# Designing an antibody against Wolbachia BolA

The target is the stress-induced morphogen BolA from an unclassified Wolbachia.

Target sequence: MVIVIHELGEIIRQLFSDADIKINDLAGDDSHYYLKITSKHFLEKTKIEQYRIAYKALEGQSIHALQLETST

Starting antibody Fv, numbered sequentially along each chain: VH: EVQLVESGGGLVQPGGSLRLSCVASGLTDRYHGSSWVRQAPGKGLEWVSAISGGFGYTYYSDSVKGRFTISRDSSMNTLYLQMDSLRVEDTAVYFCARREENKHEVDYRSLGQFHYWGQGTLVTVSS VL: QSVVTQPPSVSAAPGQKVTISCSGGSFFKSSPYVSWYQQLPGTAPKLLIYDNNKRPSGIPDRFSGSKSGTSATLDITGLQTGDEADYYCGTYDNSRSITVFGGGTKLTVL

Predicted structure:
Amino acid sequence: MVIVIHELGEIIRQLFSDADIKINDLAGDDSHYYLKITSKHFLEKTKIEQYRIAYKALEGQSIHALQLETST
Amino acid sequence: EVQLVESGGGLVQPGGSLRLSCVASGLTDRYHGSSWVRQAPGKGLEWVSAISGGFGYTYYSDSVKGRFTISRDSSMNTLYLQMDSLRVEDTAVYFCARREENKHEVDYRSLGQFHYWGQGTLVTVSS
Amino acid sequence: QSVVTQPPSVSAAPGQKVTISCSGGSFFKSSPYVSWYQQLPGTAPKLLIYDNNKRPSGIPDRFSGSKSGTSATLDITGLQTGDEADYYCGTYDNSRSITVFGGGTKLTVL
């Protein structure tokens, strides 16, 4: 089952209602995404901790490549 | 070309119910998030409710929460607003509205920006 | 009450410039996009500006938007009598997952 770009963003927004989220479908194939998440919940967290939270939210989705950017 | 047409407005007594419909044309998939926006006579725009384009999550203003229910059919061409326990202050023209969607890029800072509007349907709540 | 506010009215003569403000205070620090709508009498709203400063196709460049600090503005130059309308700013409140409109500004062209 392939997650579409709008569903991907909705998953992240359910975890972080304050988040600004930008997503690009890099290859047009619903498998290769750029994802930028800006949230105050990332304050006082290391980059590794921020990435771990984001990847856990996407667990079980069919994403072959994810370029992830997190910020506050 | 996207076109939105509302229907289902009318006169109803306080405590009554109405169901509004908005039929869209020019849509090609189910990922178009949709909203209801109302305008009481002589007043400004008030956002009422939205349903997300992806999973269909629903959102409501505090003024209607628990009384109104937004939904859509399986084709995503028709948006509904079930309005129960109507009050005089619900009297307004009700518009359906949609943002422009880009299937290759989504920027969630653009939520609440409406590129397309219907012409509205009038709901009058009075005894 | 709206978290964003607009002056209730503005006026200027044909050919002049008018600026309509949309004040969001610290709410605008999280950088939600601001949009602007024109509502001619008896009609549905029409999008003038999206993403703070972009115009949809068909909107002339005498309409422009900007967002800075705690406010956003709509500038209308070369005013015409057909510009008499109500103008609304709109934005999104991520923390509450709601859309917010300003109270509207009535533009009179004298």
């Amino acid at each position: 089952m392939v997650i579409v770009i709008h569903e991907l963003g909705e998953i992240i927004r359910q975890l972080f209602s304050d988040a600004d989220i930008k997503i690009n479908d890099l290859a047009g194939d619903d498998s290769h995404y750029y994802l930028k998440i800006t949230s105050k919940h990332f304050l006082e967290k290391t980059k590794i901790e921020q990435y771990r939270i984001a990847y856990k939210a996407l667990e079980g989705q069919s994403i072959h490549a994810l370029q992830l950017e997190t910020s506050t | 070309e996207v076109q939105l047409v509302e229907s289902g407005g009318g006169l109803v007594q306080p405590g009554g119910s109405l169901r509004l419909s908005c039929v869209a044309s020019g849509l090609t998939d189910r990922y178009h998030g949709s909203s209801w926006v109302r305008q009481a006579p002589g007043k400004g725009l008030e956002w009422v409710s939205a349903i997300s384009g992806g999973f269909g999550y629903t959102y409501y203003s505090d003024s209607v929460k628990g009384r109104f229910t937004i939904s859509r059919d399986s084709s995503m061409n028709t948006l509904y607003l079930q309005m129960d326990s109507l009050r005089v202050e619900d009297t307004a023209v009700y518009f359906c509205a949609r943002r422009e969607e880009n299937k290759h890029e989504v920027d969630y800072r653009s939520l609440g920006q409406f590129h397309y509007w219907g012409q509205g349907t009038l709901v009058t709540v009075s005894s | 009450q709206s978290v964003v506010t607009q002056p209730p009215s503005v006026s200027a003569a044909p050919g002049q410039k008018v600026t309509i403000s949309c004040s969001g205070g610290s709410f605008f620090k999280s950088s939600p996009y601001v949009s602007w709508y024109q509502q001619l009498p008896g009609t549905a709203p029409k999008l003038l500006i999206y993403d703070n400063n972009k115009r949809p196709s068909g909107i002339p460049d005498r309409f422009s938007g900007s967002k800075s600090g705690t406010s956003a503005t709509l500038d209308i130059t070369g005013l015409q009598t057909g510009d008499e309308a109500d103008y609304y700013c709109g934005t999104y409140d991520n923390s509450r997952s709601i859309t917010v409109f300003g109270g509207g500004t009535k533009l009179t062209v004298l």

All structures and binding effects described here are computed predictions, not measurements.

## Around the target's Asp18 and His6

Problem: Light Ser95 has no steady target contact. What does p.Ser95Tyr do?

Solution: The variant is predicted to bind about as well as the start, which remains the best design so far. Tyrosine rests against target Asp18, a loop contact that apparently adds little.

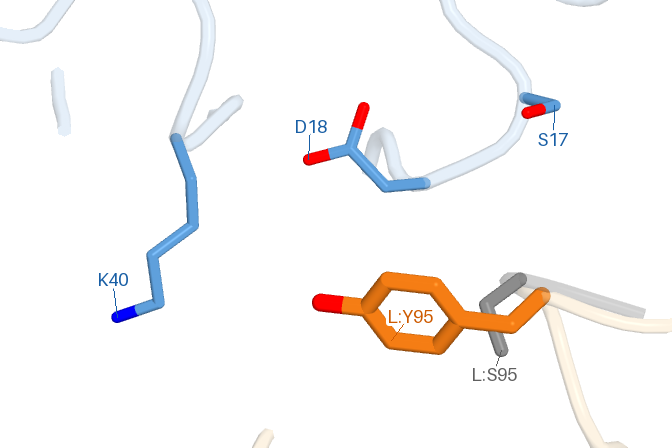
Light p.Ser95Tyr near target Ser17, Asp18 and Lys40, with the old side chain gray, the new orange and the target blue. Here and below, any dashes link polar atoms that lie close in one sampled model; the description keeps to bonds found in a majority of the models.

Problem: Heavy Tyr31 lies against target Val4 and His6, while light Ser30 grazes target Asp20. What about heavy p.Tyr31Phe + light p.Ser30Thr?

Solution: Predicted binding hardly moves, so neither is kept. Phenylalanine preserves both contacts, and threonine makes no lasting one.

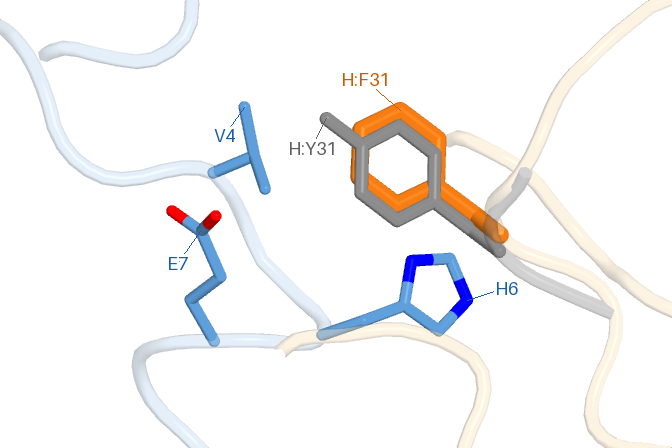
Heavy p.Tyr31Phe beside target Val4, His6 and Glu7.

Problem: And heavy p.Tyr31Phe alone, against the same two target residues?

Solution: Again the prediction is level. The ring keeps its partners and heavy His104 gains contact with target Gly28. The hydroxyl seems dispensable.

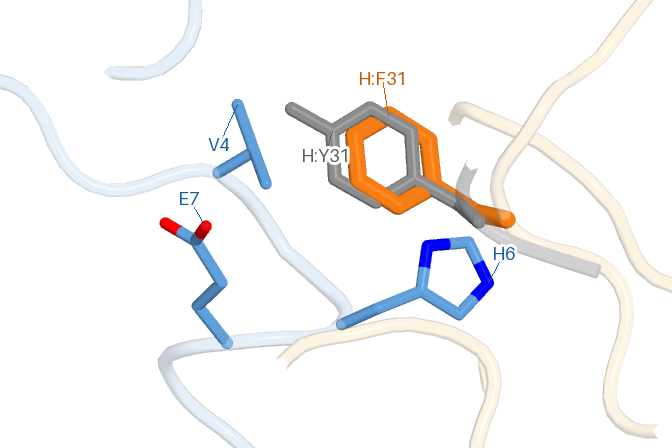
Heavy p.Tyr31Phe alone, with target Val4, His6 and Glu7.

Problem: Heavy Lys103 brushes target Ile5. Does p.Lys103Leu matter?

Solution: It is predicted to bind much the same. Leucine only skims target Ile5 and His6, probably burying little of its hydrophobic surface.

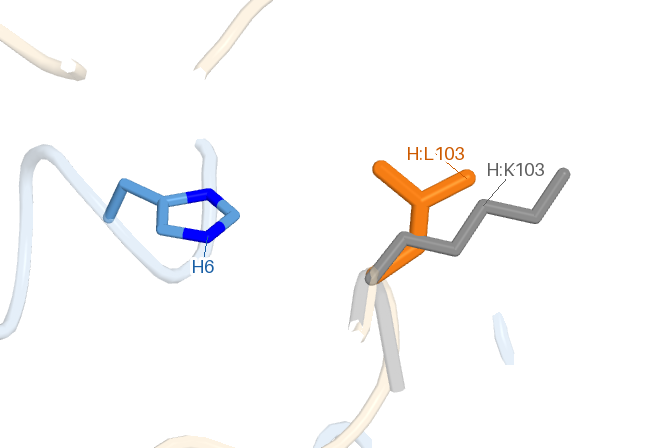
Heavy p.Lys103Leu near target His6.

## CDR-H2 at the helix, CDR-H3 at the strand

Problem: Heavy Gly53 grazes target Glu10. Heavy Phe55 covers target Glu7, Glu10 and Ile11, and its backbone hydrogen-bonds to that Glu10. What follows from heavy p.Gly53Lys + p.Phe55Asn?

Solution: No real change in binding is predicted. Lysine reaches target His6, asparagine bonds to the target Glu7 backbone, and both backbones bond to target Glu10. These contacts may offset the missing ring.

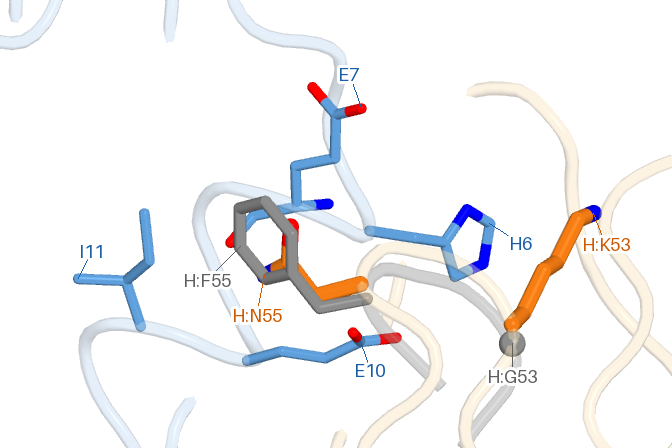
Heavy p.Gly53Lys + p.Phe55Asn with target His6, Glu7, Glu10 and Ile11.

Problem: Heavy Phe55 sits on that helix, and heavy Leu111 leans on target Arg13. How does heavy p.Phe55Pro + p.Leu111Pro fare?

Solution: This variant is predicted to bind worse, and cannot be placed reliably. Proline lacks a backbone NH, so position 55 may lose its bond to target Glu10, though either proline could distort its loop.

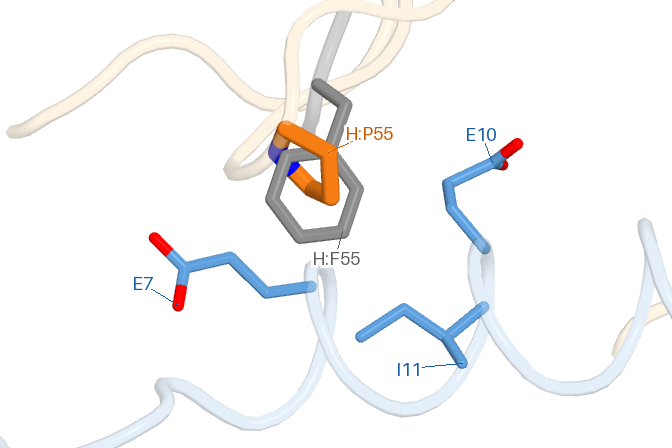
Heavy p.Phe55Pro with target Glu7, Glu10 and Ile11.

Problem: Heavy Ser52 hydrogen-bonds to target Glu10, and heavy Glu105 lies against target Lys22. What comes of heavy p.Ser52Thr + p.Glu105Gly?

Solution: Predicted binding holds steady. Threonine keeps the bond, presumably through its hydroxyl, while glycine only brushes target Ile5, Ile23 and Asn24.

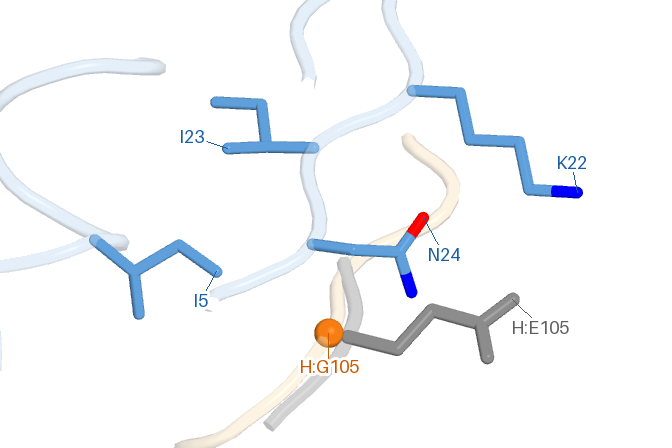
Heavy p.Glu105Gly near target Ile5, Lys22, Ile23 and Asn24.

Problem: Heavy Asp107 scarcely reaches target Ile21 and Lys22. What would p.Asp107Ser change?

Solution: The variant is predicted to bind like the start, still the best design so far. Heavy Arg109 gains a salt bridge to target Asp20, but light Tyr92 and Asn94 lose hydrogen bonds, possibly an even trade.

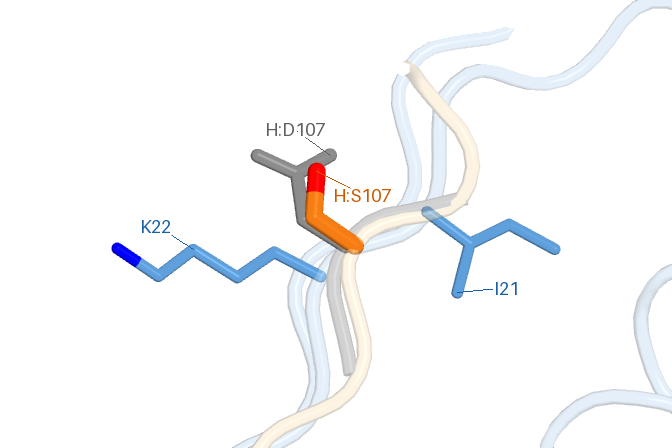
Heavy p.Asp107Ser beside target Ile21 and Lys22.

Problem: The backbone of heavy Gly54 hydrogen-bonds to target Glu10. What happens with p.Gly54Ala?

Solution: It is predicted to bind better and becomes the best design so far. Alanine keeps the bond and nestles against target His6, Glu7 and Glu10, while the heavy Gly53 backbone also bonds to that Glu10. The methyl probably fills a small gap and steadies the loop.

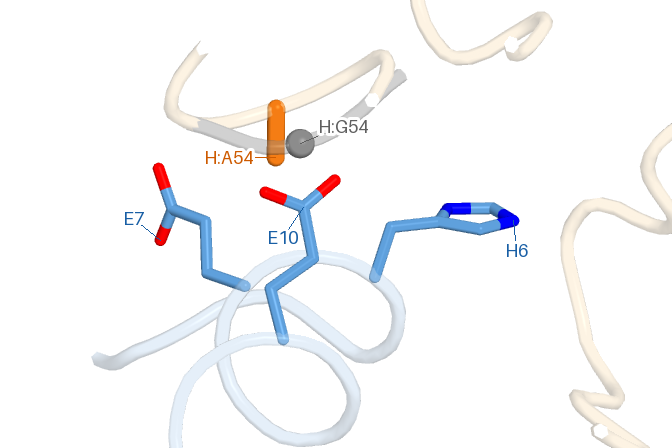
Heavy p.Gly54Ala with target His6, Glu7 and Glu10.

Problem: Heavy Ala54 now touches those three helix residues, and light Tyr92 hydrogen-bonds to target Arg13. What of heavy p.Ala54His + light p.Tyr92Asp?

Solution: The pair is predicted to bind far worse, leaving no trustworthy model of the contacts. Histidine may crowd the helix, but its effect cannot be separated from that of the new negative charge.

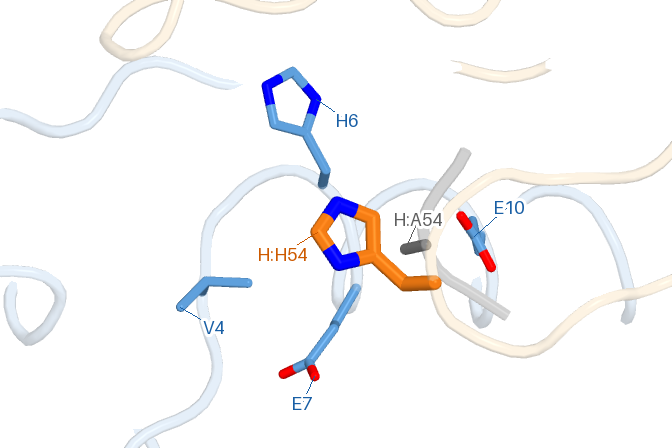
Heavy p.Ala54His with target Val4, His6, Glu7 and Glu10.

## Between the helix and the strand

Problem: Heavy Val106 touches target Ile5, His6 and Ile23, and heavy Tyr108 touches target Gly9, Arg13 and Ile21. Their backbones pair with target Ile23 and Ile21, respectively. How does heavy p.Val106Trp + p.Tyr108Asn fare?

Solution: Better binding is predicted, and both replacements join heavy Ala54 in the best design so far. The backbone pairing survives. Tryptophan spans all six target residues, while asparagine bonds to the backbones of target Ala19 and Ile21 and touches target Asp20. One large ring plausibly does the packing of two residues, freeing position 108 for polar bonds, although neither replacement is tested alone.

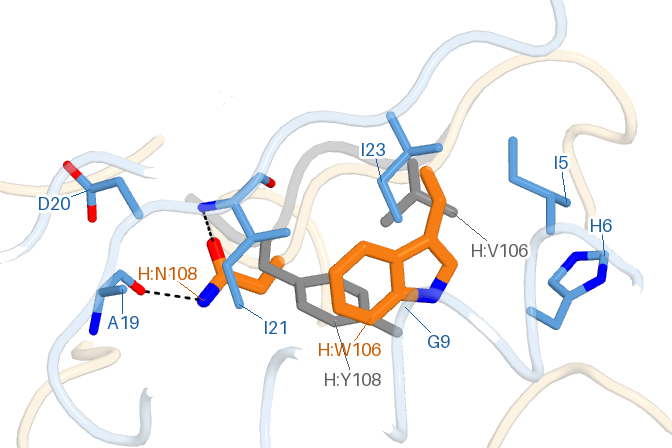
Heavy p.Val106Trp + p.Tyr108Asn with target Ile5, His6, Gly9, Ala19, Asp20, Ile21 and Ile23.

Problem: Heavy Ser52 touches and bonds to target Glu10, while heavy Asp107 skims target Ile21 and Lys22. What does heavy p.Ser52Arg + p.Asp107Phe do?

Solution: This variant is predicted to bind far worse. The antibody shifts, and phenylalanine takes up much of the surface heavy Trp106 covers in the best design so far. Arginine forms a salt bridge with target Glu10 but approaches the like-charged target Arg13, and heavy Gly53 and Ala54 lose their backbone bonds to the glutamate. The rearrangement likely costs more than it returns.

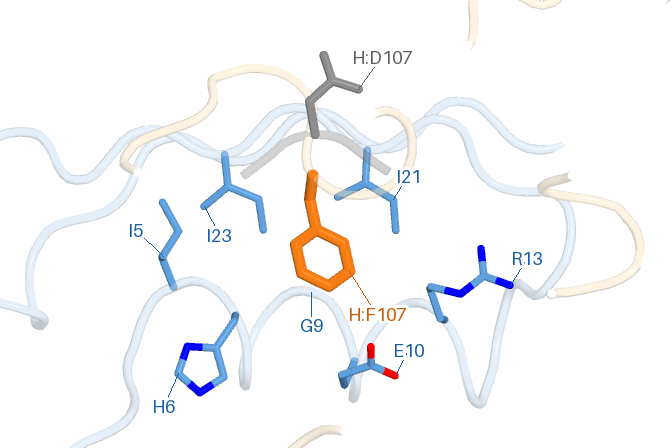
Heavy p.Asp107Phe among target Ile5, His6, Gly9, Glu10, Arg13, Ile21 and Ile23.

## Polar contacts across the site

Problem: The backbones of heavy Gly53 and His104 bond to target Glu10 and Asp25, respectively. What results from heavy p.Gly53His + p.His104Thr?

Solution: Binding is predicted to stay about level, and neither is kept. Histidine 53 finds no steady partner. Threonine touches target Asp25 and retains the backbone pairing, which may need no particular side chain.

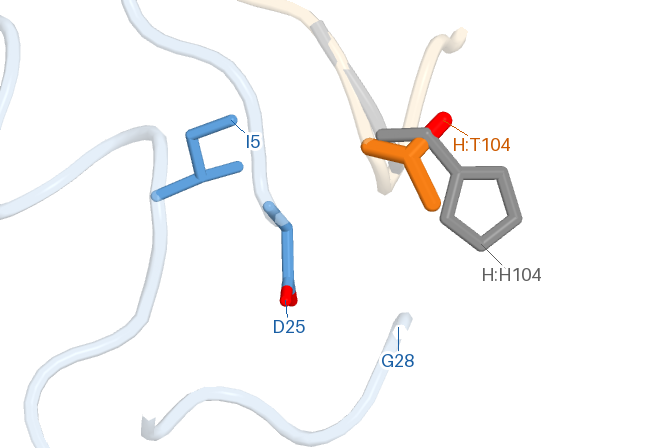
Heavy p.His104Thr near target Ile5, Asp25 and Gly28.

Problem: Return to heavy Ser52, hydrogen-bonded to target Glu10. What about p.Ser52Val?

Solution: With valine, the design is predicted to bind worse. It still touches target Glu10, but its hydrogen bond disappears, along with those from heavy Gly53 and Ala54. Since similarly shaped threonine is tolerated in an earlier pair, the missing hydroxyl is the likely cause.

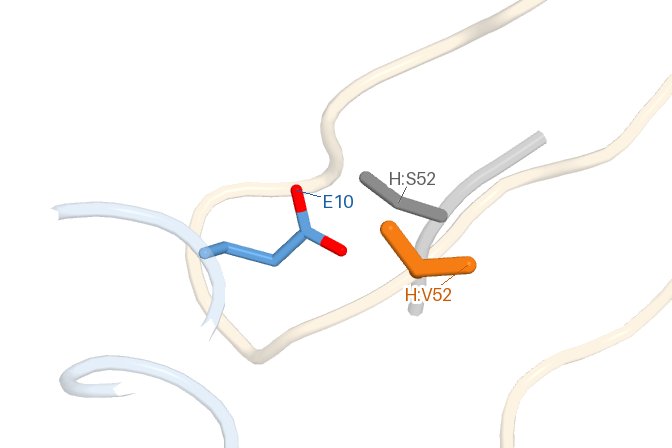
Heavy p.Ser52Val beside target Glu10.

Problem: Heavy Tyr59 rests on target Arg13 and bonds to target Gln14, while light Tyr92 bonds to that arginine. Where does heavy p.Tyr59Arg + light p.Tyr92Gly lead?

Solution: The prediction is roughly unchanged, so the pair is set aside. The new arginine keeps the bond to target Gln14, and glycine makes no stable contact. Neither tyrosine appears essential.

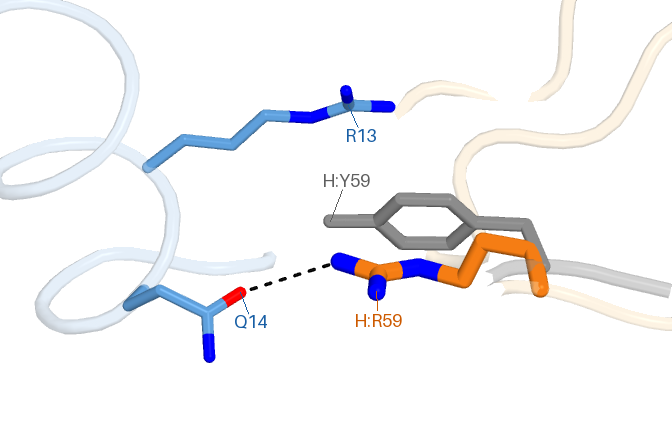
Heavy p.Tyr59Arg with target Arg13 and Gln14.

Problem: Heavy Asp107 grazes target Ile21 and Lys22, and light Asn94 bonds to target Asp20 and the target Ala19 backbone. What follows from heavy p.Asp107Phe + light p.Asn94Ile?

Solution: Far worse binding is predicted, with no dependable placement to explain it. Isoleucine cannot make asparagine's side-chain bonds. Heavy Phe107 also appears in two steep losses, which makes it suspect without isolating it.

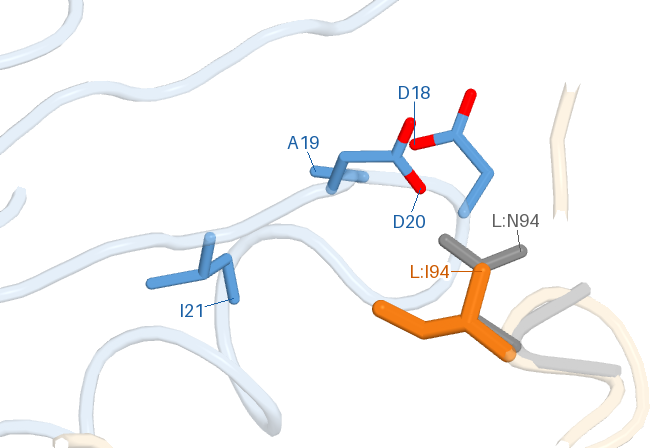
Light p.Asn94Ile, laid onto the earlier design's pose, near target Asp18, Ala19, Asp20 and Ile21.

## The whole interface

The best design overall carries heavy p.Gly54Ala + p.Val106Trp + p.Tyr108Asn. It is predicted to bind far better than the start, with moderate confidence in the modelled interface.

Final sequence: VH: EVQLVESGGGLVQPGGSLRLSCVASGLTDRYHGSSWVRQAPGKGLEWVSAISGAFGYTYYSDSVKGRFTISRDSSMNTLYLQMDSLRVEDTAVYFCARREENKHEWDNRSLGQFHYWGQGTLVTVSS VL: QSVVTQPPSVSAAPGQKVTISCSGGSFFKSSPYVSWYQQLPGTAPKLLIYDNNKRPSGIPDRFSGSKSGTSATLDITGLQTGDEADYYCGTYDNSRSITVFGGGTKLTVL

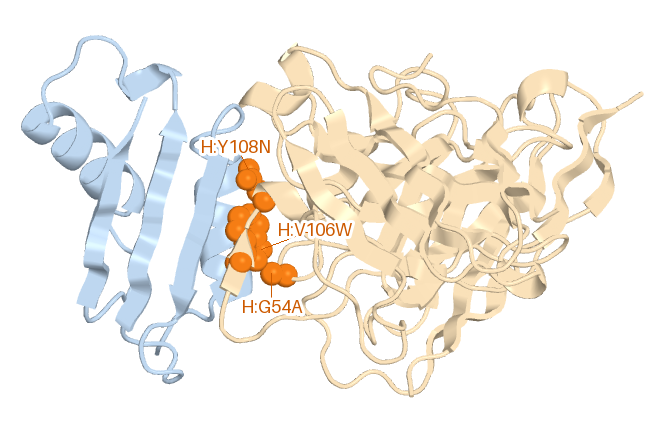
The final complex, with the target pale blue, the binder pale orange and side chains that differ from the start as orange spheres.

At the helix, the predictions favor surrounding target Glu10 with hydrogen bonds: a small hydroxyl side chain at heavy 52 and the backbone of heavy 53 to 55, with alanine at 54 for close packing. Along the strand, they favor backbone pairing of heavy 104, 106 and 108 with target Asp25, Ile23 and Ile21, and a large aromatic at 106 together with a small amide at 108.

They disfavor valine at heavy 52. On the evidence of paired replacements only, they also caution against prolines at heavy 55 and 111, bulky residues at heavy 52, 54 and 107, aspartate at light 92 and isoleucine at light 94.